# Nanobody mutations against a DUF1330 domain-containing protein

The target is a DUF1330 domain-containing protein from Hyphomicrobiales.

Target sequence: MPALVIAEVRPRAAEKLGEYSAAAASTIAAFGGEFVHRGKFVEALSGSTTGHGLGIIRFPDLQAAKDWFMSPEYQAIAPLREEAADMSFRLYEVAG

Starting nanobody, numbered sequentially along the chain: QVQLVESGGGLVQAGGSLRLSCAASGFTYRIVIMGWYRQAPGKQRELVAAILRKGFTIYADFVEGRFTISRGNAKNTVYLQMNSLSVEDTAVYYCATIELLDYWDFKMYWGQGTQVTVSS

A model of the two together, with the target as the first chain:
Amino acid sequence: MPALVIAEVRPRAAEKLGEYSAAAASTIAAFGGEFVHRGKFVEALSGSTTGHGLGIIRFPDLQAAKDWFMSPEYQAIAPLREEAADMSFRLYEVAG
Amino acid sequence: QVQLVESGGGLVQAGGSLRLSCAASGFTYRIVIMGWYRQAPGKQRELVAAILRKGFTIYADFVEGRFTISRGNAKNTVYLQMNSLSVEDTAVYYCATIELLDYWDFKMYWGQGTQVTVSS
């Protein structure tokens, strides 16, 4: 069953966020993942939200997503991630 | 037109060394990452090594200190020095680059690949 990782991103430094995003994409590809969509926040249609950038990443399965997130390759860019933005990551399994 | 020119692949005996090179051109914006991936028949493509503009490097665990990624003096050139090669390193090696257009807008480009074959 495929998995989705949803990233919610509040930029701190736009240039560093670009560098992080590119580095993350490299590590994602190594685990069979790929960005399905990337989005910038426009507005809330209802409700209260911090409203920040959106990344949607698809992996072949839950294990690939977990392996990617915990990988030495990805963890090595965590300091760049922290300089670049506040991020939260949520893992979903999609119906298959 | 974006172009990635790879060289340095070939046949080598186990325990030997190869140096791969990649030169990238034709980008409109800034290249922020250059790197190498490999794919053996019937396997998924996997990261070997990557280097960011500021020199930060990423290596896959299987490299185990045997390979070194570095920048060339020429703009947008990257090398992979591969030492202590084993039969398990046999694969097509791809150069890859990421062009950054905006913090959330980037493109990943792949080279044609270069065959590395390690004989026992």
């Amino acid at each position: 069953m495929p998995a989705l990782v949803i990233a919610e991103v509040r930029p701190r430094a736009a240039e560093k966020l670009g560098e992080y995003s590119a580095a993350a994409a490299s590590t994602i590809a190594a685990f069979g993942g790929e960005f399905v969509h990337r989005g910038k926040f426009v507005e809330a249609l209802s409700g209260s939200t911090t409203g920040h950038g959106l990344g949607i990443i698809r992996f072949p399965d839950l294990q690939a997503a977990k392996d990617w997130f915990m990988s030495p390759e990805y963890q090595a860019i965590a300091p760049l991630r922290e300089e670049a933005a506040d991020m939260s990551f949520r893992l979903y399994e999609v119906a298959g | 037109q974006v172009q990635l020119v790879e060289s340095g692949g070939g046949l080598v005996q186990a325990g030997g060394s190869l140096r791969l090179s990649c030169a990238a051109s034709g980008f409109t914006y800034r290249i922020v990452i250059m790197g190498w991936y490999r794919q053996a028949p019937g396997k998924q493509r996997e990261l070997v090594a990557a280097i960011l503009r500021k020199g930060f490097t990423i290596y896959a665990d299987f490299v185990e200190g045997r390979f070194t990624i570095s920048r060339g003096n020429a703009k947008n050139t990257v090398y992979l020095q591969m030492n202590s090669l084993s039969v398990e390193d046999t694969a097509v090696y791809y150069c890859a680059t990421i062009e950054l257009l905006d913090y959330w807008d980037f493109k990943m480009y792949w080279g044609q690949g270069t065959q590395v074959t390690v004989s026992s």

All structures and binding effects here are computed rather than measured, and may be mistaken.

## 1. Phe106→Thr

Judged against the starting design, Phe106→Thr in the binder's CDR3 loop is predicted to improve binding. The starting nanobody cannot be placed reliably on the target, so there are no Phe106 contacts to compare. In the mutant, Thr106 rests against target Ser21 and Ala22 and forms a hydrogen bond with target Arg38.

A small side chain with a hydroxyl group plausibly suits this partly polar spot better than a bulky aromatic ring. Thr106 is carried forward.

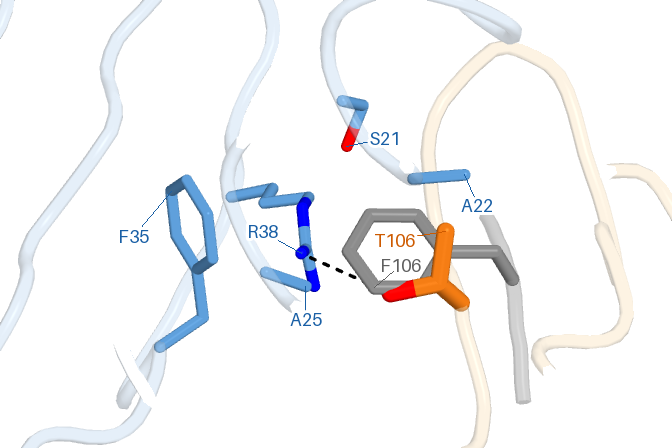
Phe106→Thr, with the old side chain in gray, the new one in orange, and target residues including Ser21, Ala22 and Arg38 in blue. Throughout, dashed lines are the polar contacts of just the one model drawn; the description keeps to bonds found in a majority of the models.

## 2. Ile58→Arg

For Ile58→Arg in CDR2, the prediction is much weaker binding than that of the best design so far. Ile58 lies against Glu73 and Ile77 on a target helix, whereas the mutant has no dependable binding arrangement.

Arginine might seem a natural partner for a glutamate, but glutamate also offers nonpolar carbons for packing. A long, charged side chain probably cannot reproduce isoleucine's fit against these and target Ile77. Ile58 stays.

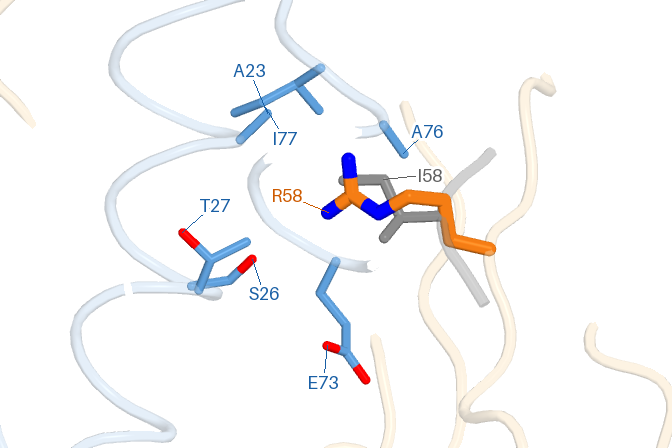
Ile58→Arg, shown with target Ala23, Ser26, Thr27, Glu73, Ala76 and Ile77.

## 3. Ile58→Val

Following Ile58→Val, the nanobody is expected to bind far less tightly than the best design so far. Where isoleucine meets target Glu73 and Ile77, no contacts can be assigned to valine, because the whole binder's placement becomes uncertain.

Valine keeps the branching and hydrophobic character but is one carbon smaller. This suggests that the site needs isoleucine's reach as well as its chemistry, and the mutation is dropped.

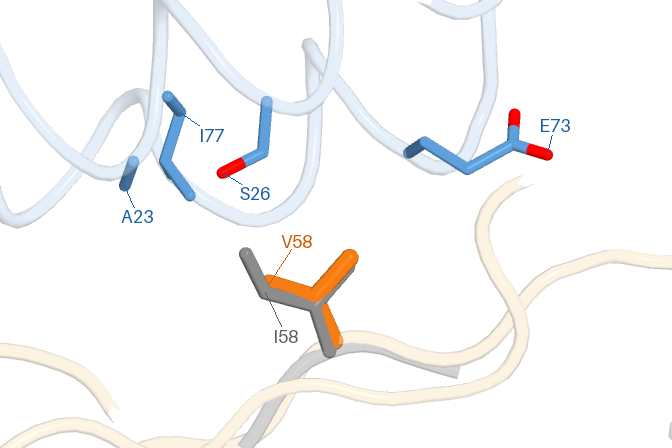
Ile58→Val beside target Ala23, Ser26, Glu73 and Ile77.

## 4. Val32→Ala, Ile98→Val and Tyr103→Asp

Together, Val32→Ala in CDR1 and Ile98→Val and Tyr103→Asp in CDR3 are predicted to make the nanobody a stronger binder than the best design so far. Val32 packs against target Ala22, which Ala32 only grazes. Val98 keeps Ile98's contacts with target Ala22 and Ala25 but no longer reaches Ser26. At binder position 103, tyrosine's packing against target Leu17 and Lys40 gives way to a hydrogen bond between the backbones of Asp103 and target Gly18.

Each side chain shrinks, which may let the loops settle more comfortably against the target helix. This mutant alone cannot say which mutation matters. All three are carried forward.

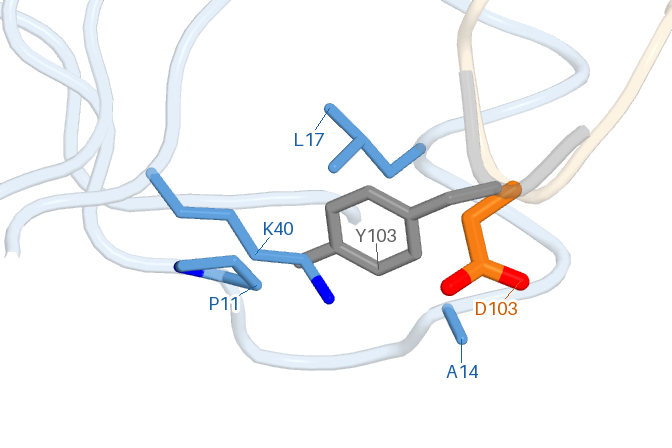
Tyr103→Asp with target Pro11, Ala14, Leu17 and Lys40.

## 5. Ala32→Ile, Asp103→Leu and Asp105→Tyr

In the presence of Ala32→Ile, Asp103→Leu and Asp105→Tyr, modelled binding appears greatly diminished. In the best design so far, Ala32 brushes target Ala22, Asp103 makes its backbone hydrogen bond to target Gly18, and Asp105 both packs against target Arg38 and forms a salt bridge with it. The mutant finds no convincing position on the target.

Tyrosine cannot supply the negative charge for that salt bridge, and isoleucine may crowd the helix. Either could contribute, but the effects cannot be separated. None of these mutations is kept.

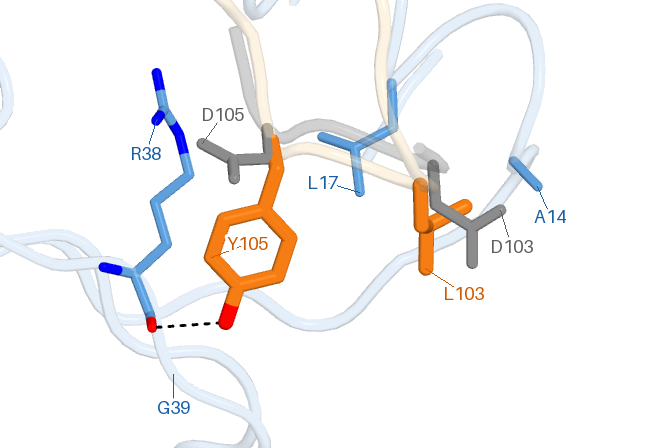
Asp103→Leu and Asp105→Tyr with target Ala14, Leu17, Arg38 and Gly39.

## 6. Asp103→Thr

Asp103→Thr is worth a look because it leaves predicted binding about level with the best design so far. The backbone hydrogen bond to target Gly18 is replaced by packing of Thr103 against target Ala14.

These interactions may offset each other, or neither may contribute much. Either way, a negative charge seems unnecessary at this position. With no clear gain, Asp103 remains.

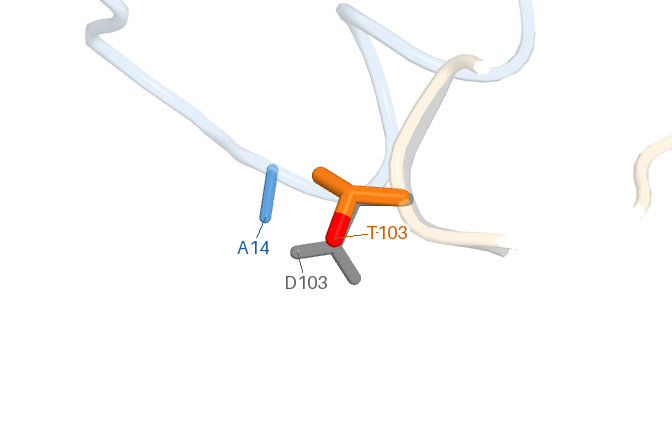
Asp103→Thr next to target Ala14.

## 7. Arg53→Tyr

Compared with the best design so far, Arg53→Tyr in CDR2 gives weaker predicted binding. Arg53 makes only glancing contact with target Glu15. Tyr53 packs against target Leu80 instead, while the binder's framework residue Ala60 loses contact with target Glu73.

Accommodating the ring may shift the nanobody, so that a local gain costs packing elsewhere. Arg53 is retained.

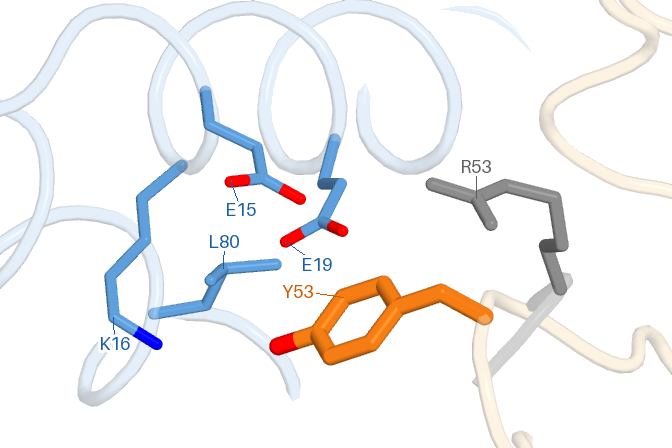
Arg53→Tyr with target Glu15, Lys16, Glu19 and Leu80.

## 8. Leu100→Phe

For Leu100→Phe in CDR3, the computed result is a large loss of binding relative to the best design so far. Leu100 sits against target Gly18, and with phenylalanine there the complex can no longer be modelled with confidence.

Glycine has no side chain, so it lets a partner come very close to the helix backbone. Leucine probably fits this shallow space in a way that a larger, rigid ring cannot. Leu100 stays.

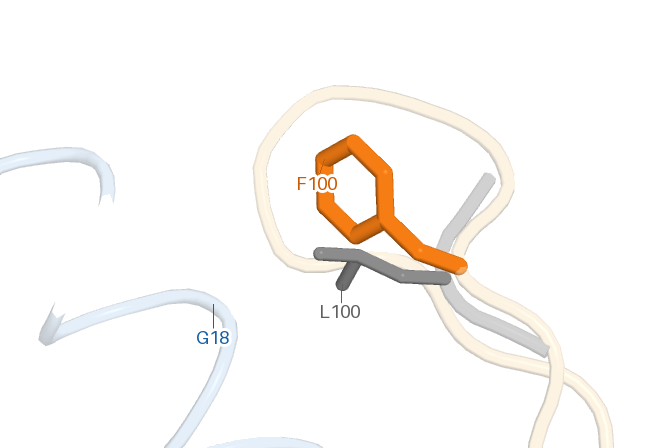
Leu100→Phe near target Gly18, with the mutant laid onto the earlier design's pose.

## 9. Arg53→Ser

After Arg53→Ser, the nanobody is expected to bind about as tightly as the best design so far. Arginine's marginal contact with target Glu15 disappears, and serine makes no consistent contact of its own.

Arg53 therefore seems to add little. The setback with tyrosine more likely comes from introducing the ring than from removing the charge. The design keeps Arg53.

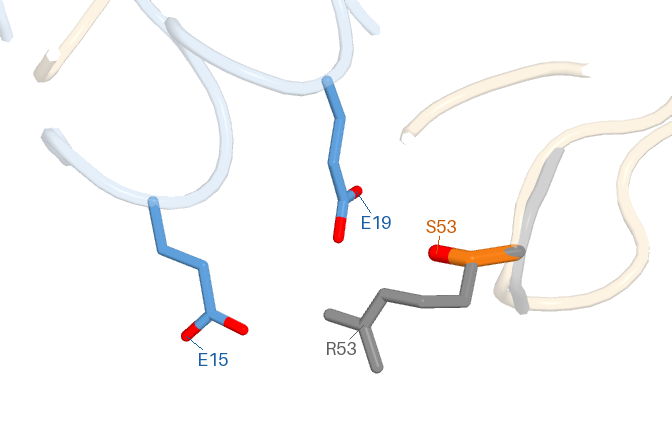
Arg53→Ser with target Glu15 and Glu19.

## 10. Asp103→Tyr

Asp103→Tyr, which restores the starting residue, may leave the nanobody about equal to the best design so far in predicted affinity. Tyr103 packs against target Leu17 in place of the backbone hydrogen bond to Gly18. Elsewhere, binder Val98 loses contact with target Ala25, and binder Trp110 with target Ala29.

Aspartate, threonine and tyrosine thus all serve similarly here. This suggests that the gain in mutant 4 owes more to Ala32, Val98 or both than to Asp103. The design is unchanged.

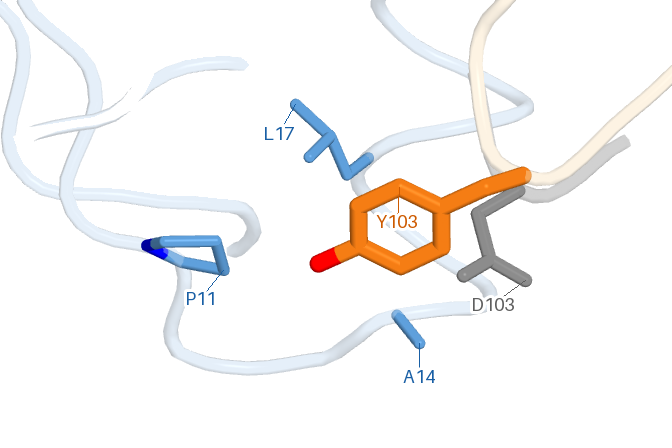
Asp103→Tyr with target Pro11, Ala14 and Leu17.

## 11. Trp104→Leu

With Trp104→Leu in CDR3, computed binding appears far weaker than in the best design so far. Trp104 packs against target Leu17 on the helix and Val9, Arg38, Leu54 and Gly55 on the strands, and makes backbone hydrogen bonds to target Ser21 and Arg38. Leucine keeps only the Leu17 packing and the bond to Arg38. Neighbouring binder Asp103 also loses its bond to target Gly18.

The broad indole ring seems to anchor the loop in a largely hydrophobic pocket between helix and strands, which leucine is too small to fill. Trp104 is retained.

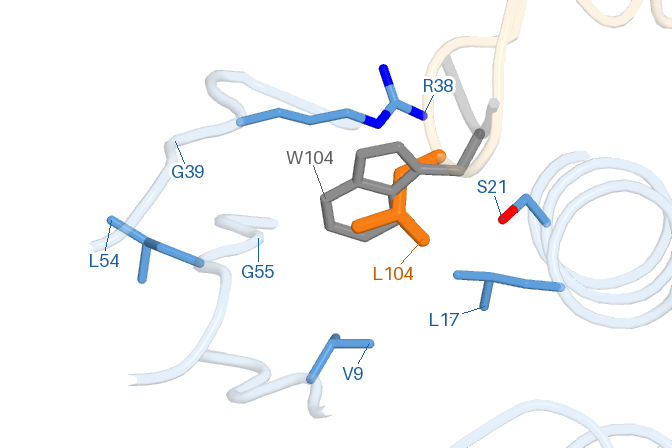
Trp104→Leu among target residues including Val9, Leu17, Ser21, Arg38 and Leu54.

## 12. Ile58→His

Ile58→His deserves attention because it is predicted to impair binding severely relative to the best design so far. Isoleucine's packing against target Glu73 and Ile77 again gives way to an uncertain binding geometry.

A flat, polar ring fares poorly, as do the longer arginine and the smaller valine. Together they point to a site that is selective for both shape and hydrophobicity. Ile58 stays.

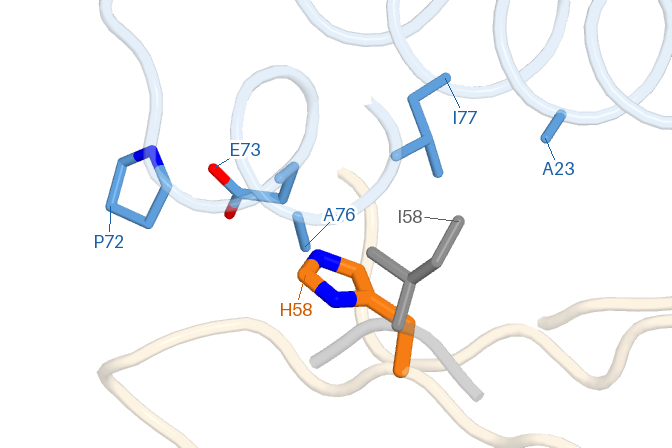
Ile58→His with target Ala23, Pro72, Glu73, Ala76 and Ile77.

## 13. Lys54→His

Judged against the best design so far, Lys54→His in CDR2 diminishes predicted binding. Lys54 forms a salt bridge with target Glu15, while His54 makes a hydrogen bond to target Glu19. Binder Val98 also loses its packing against target Ala25.

Histidine is shorter and mostly uncharged at neutral pH, so it is probably a poorer partner for this acidic stretch of helix. Lys54 is kept.

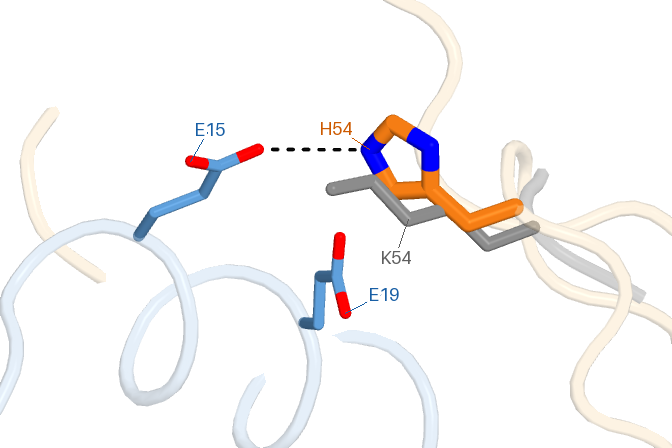
Lys54→His beside target Glu15 and Glu19.

## 14. Ile33→Leu

For Ile33→Leu in CDR1, the prediction is much stronger binding than that of the best design so far. Ile33 packs against target Ala22 and Ala23. Leu33 preserves those contacts and also reaches Ser26, a turn further along the target helix.

The two residues are isomers, so the difference lies in shape. Moving the branch one carbon away from the backbone apparently lets the side chain follow the helix surface more closely. Leu33 is carried forward.

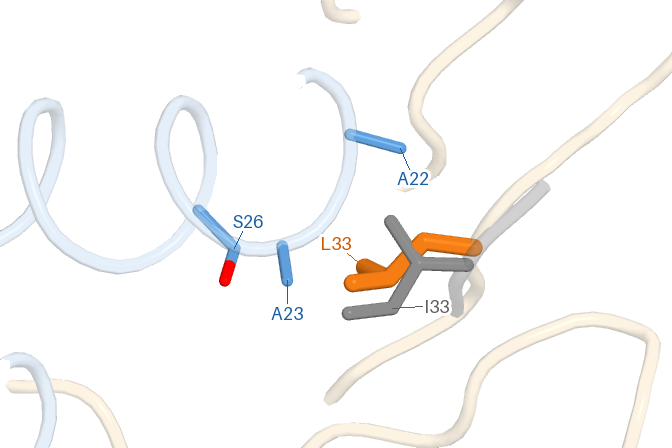
Ile33→Leu with target Ala22, Ala23 and Ser26.

## 15. Ala32→Val, Val98→Thr and Asp103→Tyr

Following Ala32→Val, Val98→Thr and Asp103→Tyr, the nanobody is expected to bind less tightly than the best design so far. Position 32 still only skims target Ala22, and position 98 still packs against it. Tyr103 again trades the backbone bond to target Gly18 for contact with Leu17. Elsewhere, binder Thr106 gains packing against target Ala22, and binder Met108 against target Ala25 and Ser26, but binder Leu33 loses its contact with Ser26.

Since Asp103→Tyr alone makes little difference in mutant 10, suspicion falls on added bulk at 32 or added polarity at 98, perhaps acting by displacing Leu33. Neither is tested alone, and all three mutations are discarded.

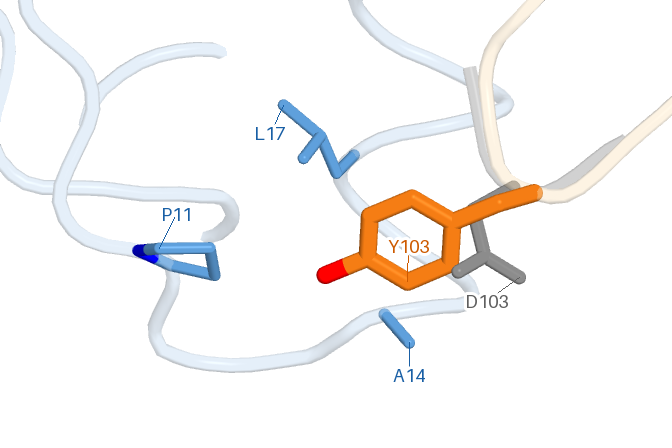
The Asp103→Tyr mutation of this mutant, with target Pro11, Ala14 and Leu17.

## 16. Leu52→Lys

Leu52→Lys in CDR2 is predicted to render the nanobody a far weaker binder than the best design so far. Leu52 packs against target Glu19 and Ala23. Lys52 keeps the Glu19 contact and adds a salt bridge to it, but gives up Ala23. Meanwhile, binder Lys54 loses its own salt bridge to Glu19, and binder Leu33 no longer reaches target Ser26.

The new charge pair seems merely to replace an existing one, at the cost of close packing. Leu52 stays.

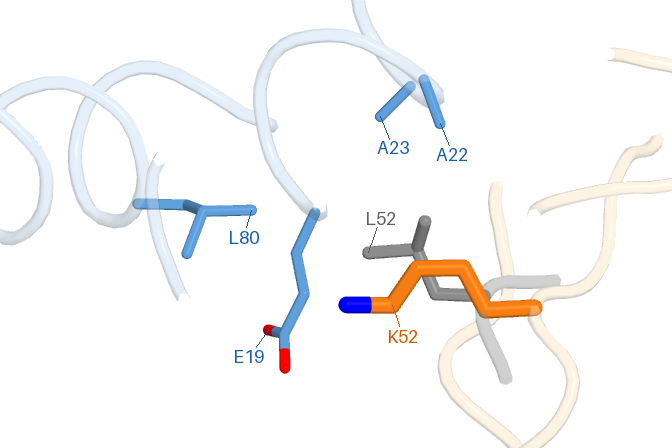
Leu52→Lys with target Glu19, Ala22, Ala23 and Leu80.

## The best design and what the target wants

The best design overall is mutant 14, which carries Val32→Ala, Ile33→Leu, Ile98→Val, Tyr103→Asp and Phe106→Thr. It is predicted to bind far better than the starting nanobody, with a confidently modelled interface.

Final sequence: QVQLVESGGGLVQAGGSLRLSCAASGFTYRIALMGWYRQAPGKQRELVAAILRKGFTIYADFVEGRFTISRGNAKNTVYLQMNSLSVEDTAVYYCATVELLDDWDTKMYWGQGTQVTVSS

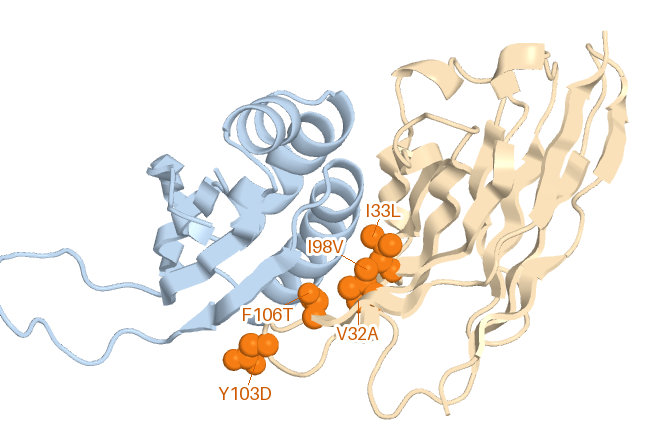
The whole final complex, with the target in pale blue, the binder in pale orange and the side chains that differ from the start as orange spheres.

The predictions favor closely fitting aliphatic side chains along the target helix that presents Gly18, Ala22, Ala23 and Ser26. Binder Leu33, Leu52 and Leu100 cover this flat face, with Thr106 nearby at target Ser21 and Arg38. Small, nonpolar Ala32 and Val98 also appear suitable, though their support comes only from combined mutations.

On either side, the favored binder has the large ring of Trp104 between the target's helix and strands, and Ile58 against target Ala23, Glu73 and Ile77. Charge helps where it has a partner: binder Lys54 pairs with target Glu15 and Glu19, and binder Asp105, never mutated alone, pairs with target Arg38. Binder Tyr37, Leu47, Phe56, Ala60, Asp61, Met108 and Trp110 extend the interface, but their preferences are untested. Binder position 103 accepts aspartate, threonine or tyrosine, and position 53 accepts arginine or serine.

In the binder, the predictions argue against aromatic rings at 53, 100 and 106, shrinking Trp104, replacing Ile58 even with valine, removing the positive charge at 54, and trading the packing of Leu52 for a salt bridge.